Q: A tyrosine sits on one of the target's helices, among leucines, a valine and a phenylalanine. What protein is this, and what faces it?

Target, a DUF6922 domain-containing protein from Actinomycetota: MKSDSIRAKAIGAGMVPKTIPAGLQPILWSKSIHNIDIKKDKIYIIHQVLSYGSMDDIRLLSRLYSRDEIISIFKNYPKRIYTRPVFLYLRDFLLKIGPVLDEKDYVKNIARPSK

Starting design, a 66-residue minibinder: NMTKLEKKIEKKMDKLFKKYRKLYLLLDGIDPDNVSEEEEKKLEKEKEKQYKKVYKDFEKEVKEEQ

Here is the predicted structure of the unmutated complex.
Amino acid sequence: MKSDSIRAKAIGAGMVPKTIPAGLQPILWSKSIHNIDIKKDKIYIIHQVLSYGSMDDIRLLSRLYSRDEIISIFKNYPKRIYTRPVFLYLRDFLLKIGPVLDEKDYVKNIARPSK
Amino acid sequence: NMTKLEKKIEKKMDKLFKKYRKLYLLLDGIDPDNVSEEEEKKLEKEKEKQYKKVYKDFEKEVKEEQ
């Protein structure tokens, strides 16, 4: 029961829910839920949920995609839609990837207000 | 104004912890409905570590503007 064996089975098993729950539509505003595909829209869904999702939405994310998939998409397909506190929390706390990821690729319009 | 902004960041970090606590537990293989006292203490300790990291990075950005 090694983690590599479990991960390999999860990747190859095709254990994907048939449809995306309608409750996710409010945070998936770029596409109608009827046109969203769990496999084809994986990058969009993961980023939207991690950035904007409620606790229920985030729980659904973990049922749709494995931890390894979430980390892989977050790492390999950055999107500049996050606030800095959200990005740092996801990188260092939730996903535990660490400082190898450059915040410039994730944080939208870093503002430095001056007085 | 730096104190005001620091308070806003702390509020955001607390919101993030509450938002992501359940997912953190699920991703670590812990049943969110059956969390032991030890697991909760470990999570709170990790939360404090993340607060320090975010705050330290923010302080660095403020100093560079001087």

A: That tyrosine is the target's Y89, part of a hydrophobic patch bordered by charged residues, and two binder helices lie against it. All structures here come from a model, and the effects on binding are computed from them rather than measured.

Q: What do Y20->F, R21->K and K22->Y do together in the binder's first helix?

A: The modelled interface improves greatly, making this candidate the running best. Binder residue 20 gives up a hydrogen bond to the target's L50 backbone and nestles among V86, Y89, L90 and F93. K21 now touches target F93. K22 sat beside the target's like-charged R59, whereas Y22 hydrogen-bonds to it and also contacts M55 and I58. Better packing and less repulsion are both plausible, but no single mutation can take the credit.

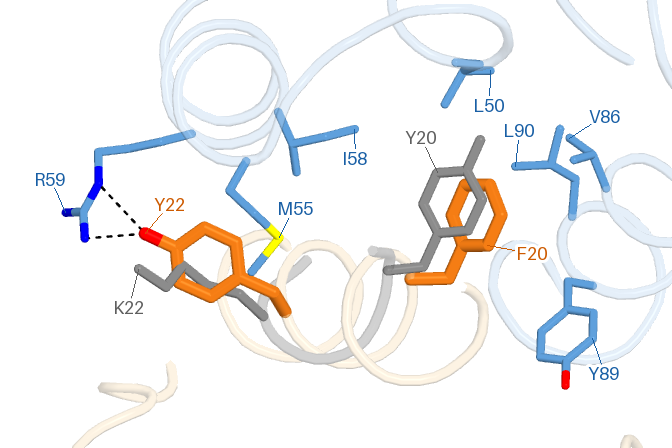
Y20->F and K22->Y near target M55, R59, V86 and Y89, with old side chains gray, new ones orange and target residues blue. Dashes in these pictures mark polar contacts in a single prediction; only those that persist from model to model count as bonds in the text.

Q: And M13->Q, L16->I and L26->A in that helix?

A: This candidate scores far below the running best. Residue 13 loses its faint touch on target Y89, while I16 keeps leucine's partners. A26 no longer reaches target R59 and only grazes S62. Lost packing may matter, though the three effects cannot be separated.

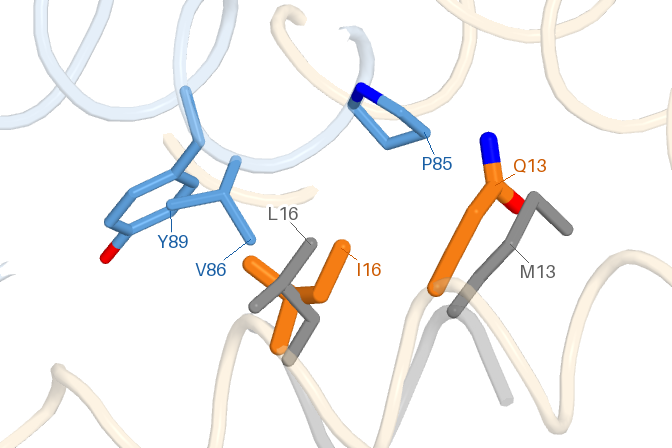
L16->I and M13->Q beside target P85, V86 and Y89.

Q: How about D28->W?

A: It is predicted to bind more weakly. Tryptophan rests against the target's R67 and K96 and hydrogen-bonds to the L94 backbone, but the aspartate's salt bridge with R67 is gone. This basic edge seems to prefer charge to bulk.

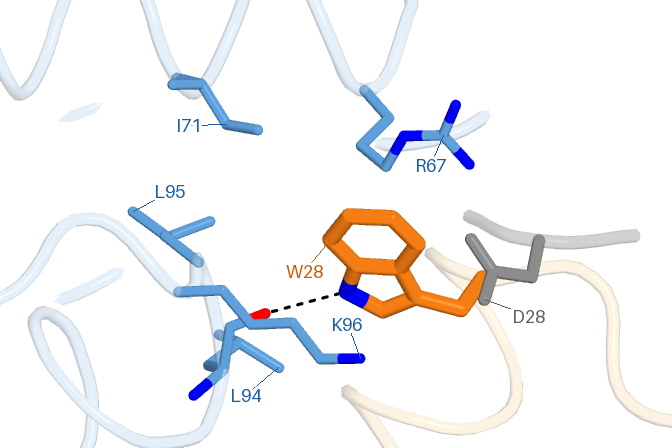
D28->W with target R67, L94 and K96.

Q: What comes of L16->S, F17->H and L23->Y?

A: By the model, the candidate is much less likely to bind, and it has no reliable placement. The original residues covered the target's P85, V86, Y89, F93, I58 and L94. Making all three more polar probably suits that greasy surface poorly.

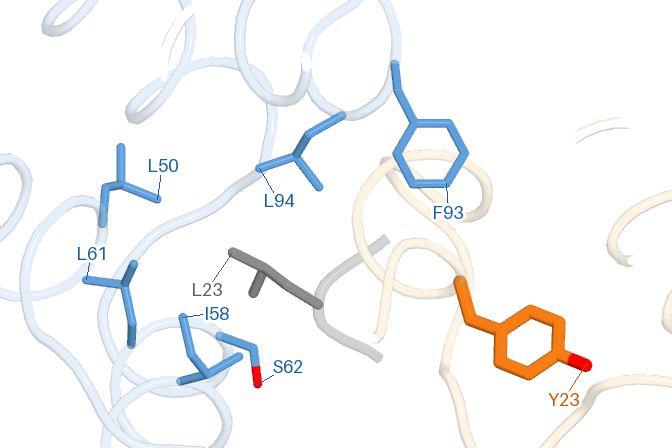
L23->Y, laid onto the earlier design's pose, near target I58, F93 and L94.

Q: What about F58->W, in the second helix?

A: The modelled interface deteriorates sharply. Either ring touches target P85, but the binder shifts: its L16 leaves P85, and its F20 trades target V86 and F93 for L50, I58 and L94. The larger ring may push the helices out of position.

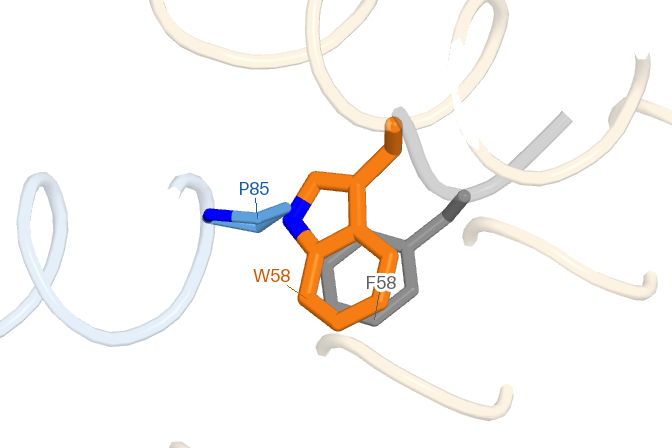
F58->W against target P85.

Q: How does L27->G fare?

A: Far below the running best in the predictions. Leucine lay against the target's S62, R67 and I70, whereas glycine only brushes R67. Removing the side chain likely leaves a gap and loosens the helix.

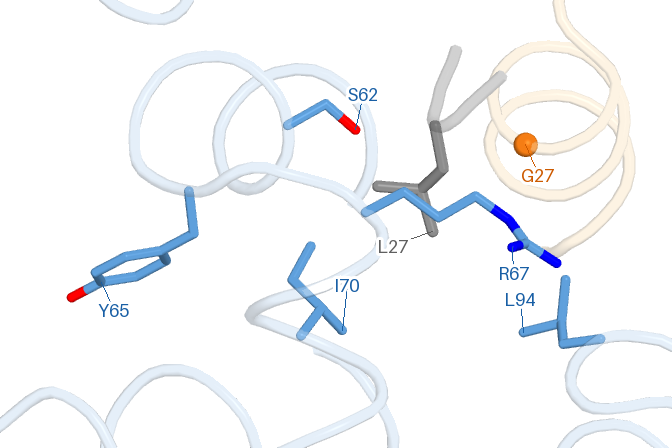
L27->G near target S62, R67 and I70.

Q: And E46->P, in the second helix?

A: Binding is predicted to be much weaker. Glutamate leaned on target F93 and formed a salt bridge with K96; proline touches Y89 instead. Binder F17 and F20 also lose hold of F93, perhaps because proline, lacking a backbone NH, distorts the helix.

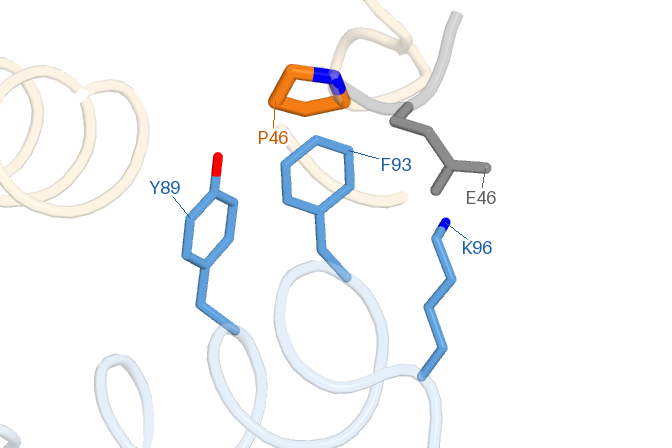
E46->P with target Y89, F93 and K96.

Q: What does Y22->E do?

A: It scores above the running best and takes its place. Glutamate gives up tyrosine's contact with target I58, still touches M55 and R59, and turns the hydrogen bond to R59 into a salt bridge. Position 22 has gone from positive to neutral to negative, consistent with a preference for complementing that arginine.

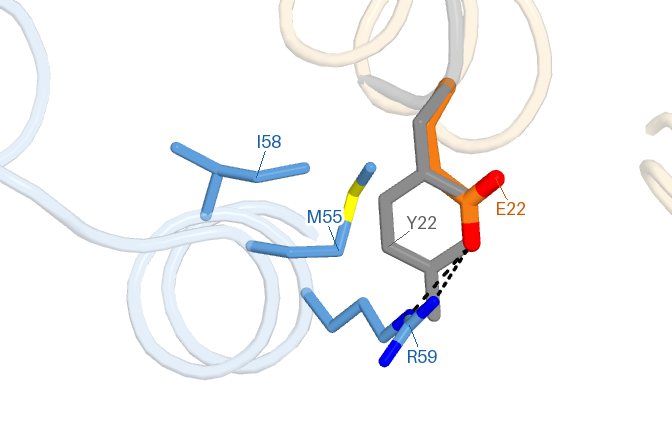
Y22->E beside target M55, I58 and R59.

Q: With E22 in place, what about F20->W?

A: The model finds this candidate far less likely to bind and cannot settle on a pose. Phenylalanine sat among the target's V86, Y89, L90 and F93, a space that may be too tight for a double ring.

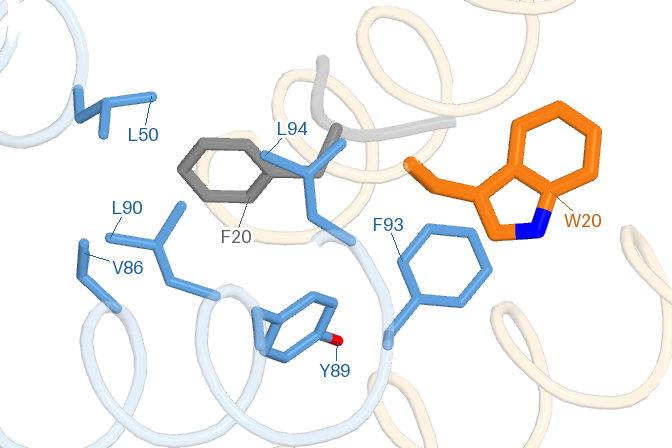
F20->W, laid onto the earlier design's pose, among target V86, Y89, L90 and F93.

Q: And L26->K, E46->L and K60->E together?

A: They score far below the running best, with no dependable binding arrangement. Lysine brings positive charge to where L26 lay on target R59 and S62, and L46 cannot keep the salt bridge to target K96. Either could be responsible. Binder K60 had no lasting target contact.

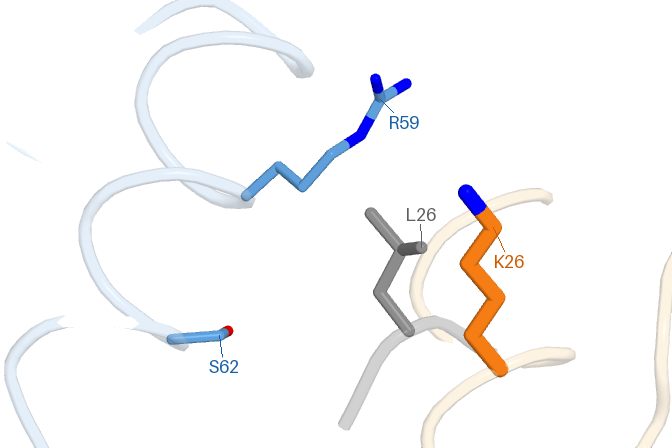
L26->K near target R59 and S62.

Q: What happens with K19->G, in the first helix?

A: The modelled interface deteriorates a great deal. Lysine hydrogen-bonded to the backbone of the target's loop residue G53 and lay along I58; glycine merely skims M55. Binder E22, L23 and L26 lose packing too, suggesting that this stretch of helix needs the support.

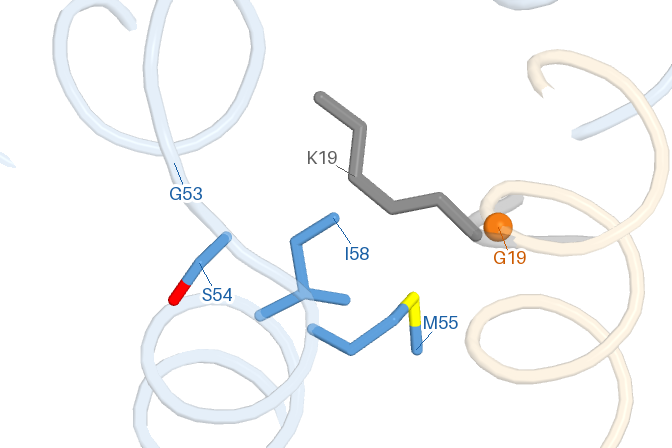
K19->G with target G53, M55 and I58.

Q: How about K19->V with Q50->I and D57->Y?

A: Weaker binding is predicted. V19 keeps target I58 but cannot hydrogen-bond to G53. Binder residue 50 stays on target Y89 while exchanging F93 for L88 and D92. Y57 touches target R84 and L88 but forfeits the R84 salt bridge. The added hydrophobic contact apparently fails to repay the lost polar bonds.

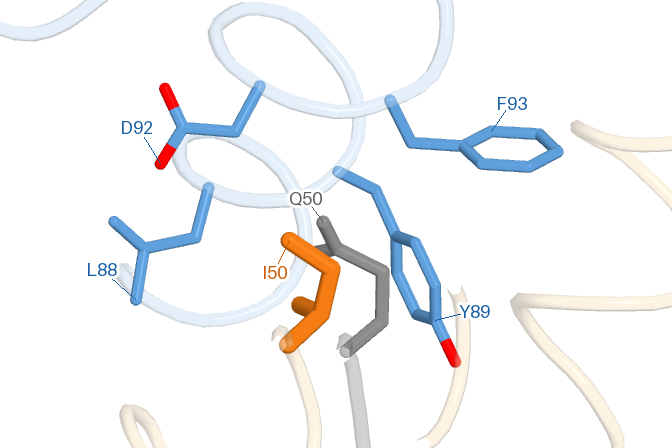
Q50->I near target L88, Y89, D92 and F93.

Q: And L16->V, F20->V and K53->R?

A: This candidate is much less likely to bind, by the model, and its position on the target is uncertain. The valines are probably too short to cover the target's V86 and Y89, and they favor helices less. Binder K53 paired with target D92; arginine keeps that charge, but its own effect is unknown.

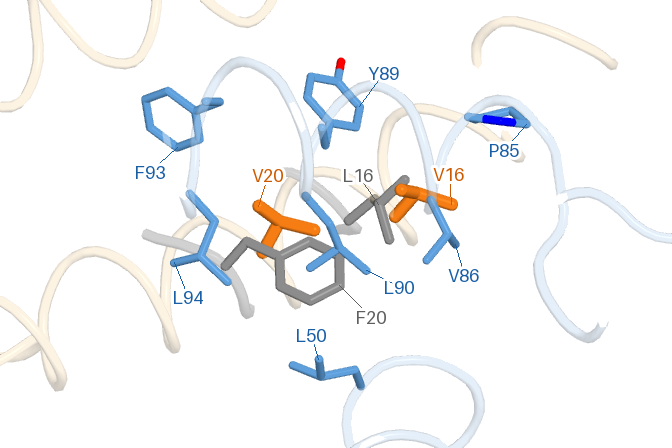
F20->V and L16->V near target P85, V86, Y89 and F93.

Q: What does D57->E do by itself?

A: It scores below the running best. Both acids rest on the target's R84 and P85 and form a salt bridge with R84, so the contacts do not explain the drop.

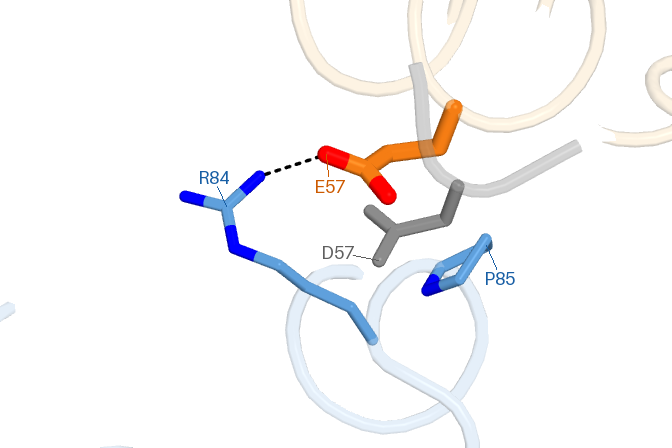
D57->E beside target R84 and P85.

Q: And V54->M, a turn away on the second helix?

A: The prediction is for far weaker binding. Valine touched the target's P85, L88 and Y89. Methionine loses P85, and binder D57 loses its packing on R84 and P85, so the longer side chain may prop the helix away.

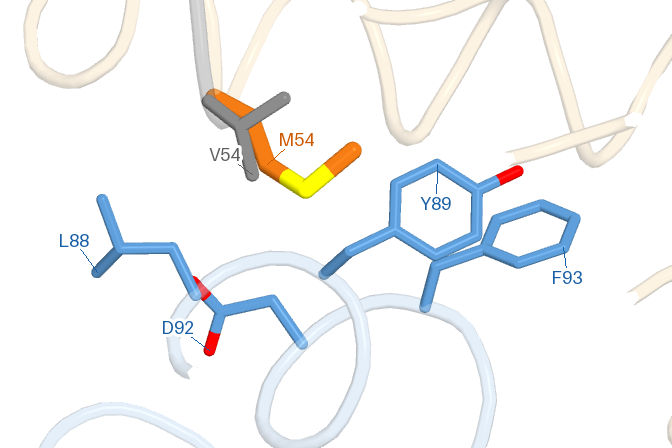
V54->M, with the old binder laid onto the new pose, near target L88 and Y89.

Q: What about L16->D?

A: The modelled interface deteriorates severely. Of leucine's target partners, P85, V86 and Y89, aspartate keeps only Y89. A short, charged side chain is probably costly to bury against this nonpolar patch.

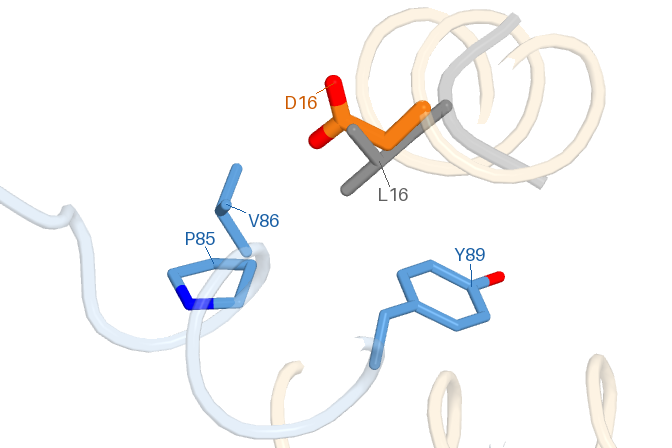
L16->D with target P85, V86 and Y89.

Q: Which design comes out best overall?

A: The one carrying Y20->F, R21->K and glutamate at position 22. It is predicted to bind far more tightly than the start, and the model is confident in its interface.

Its sequence: NMTKLEKKIEKKMDKLFKKFKELYLLLDGIDPDNVSEEEEKKLEKEKEKQYKKVYKDFEKEVKEEQ

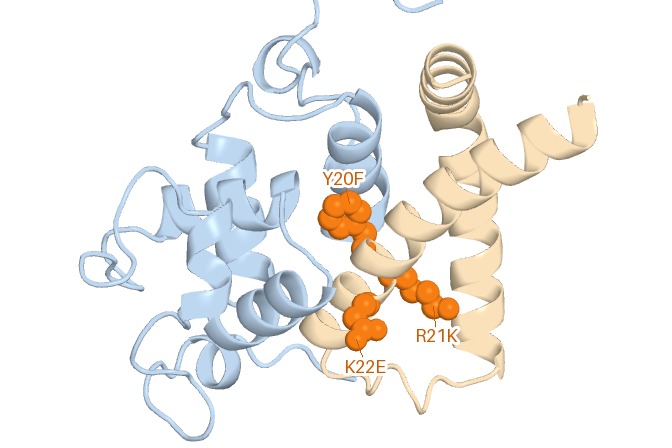
The whole final complex, with the target pale blue, the binder pale orange and side chains that differ from the start as orange spheres.

Q: So what does this target want from a binder?

A: The predictions favor a closely fitted hydrophobic center. Binder L16, F17 and F20 cover the target's V86, Y89, L90 and F93, while compact V54 and F58 meet P85. Farther along the first helix, L23, L26 and L27 lie over the target's I58, S62 and I70.

Around that center, they favor matched polar groups: binder E22, D28, E46 and D57 facing target R59, R67, K96 and R84 respectively, with binder K19 reaching the target's G53 backbone. Aspartate does better than glutamate at 57.

They disfavor extra bulk at binder positions 20, 54 and 58, a buried charge at 16, glycine at 19 or 27, proline at 46, and trading the rim's salt bridges for hydrophobic contact.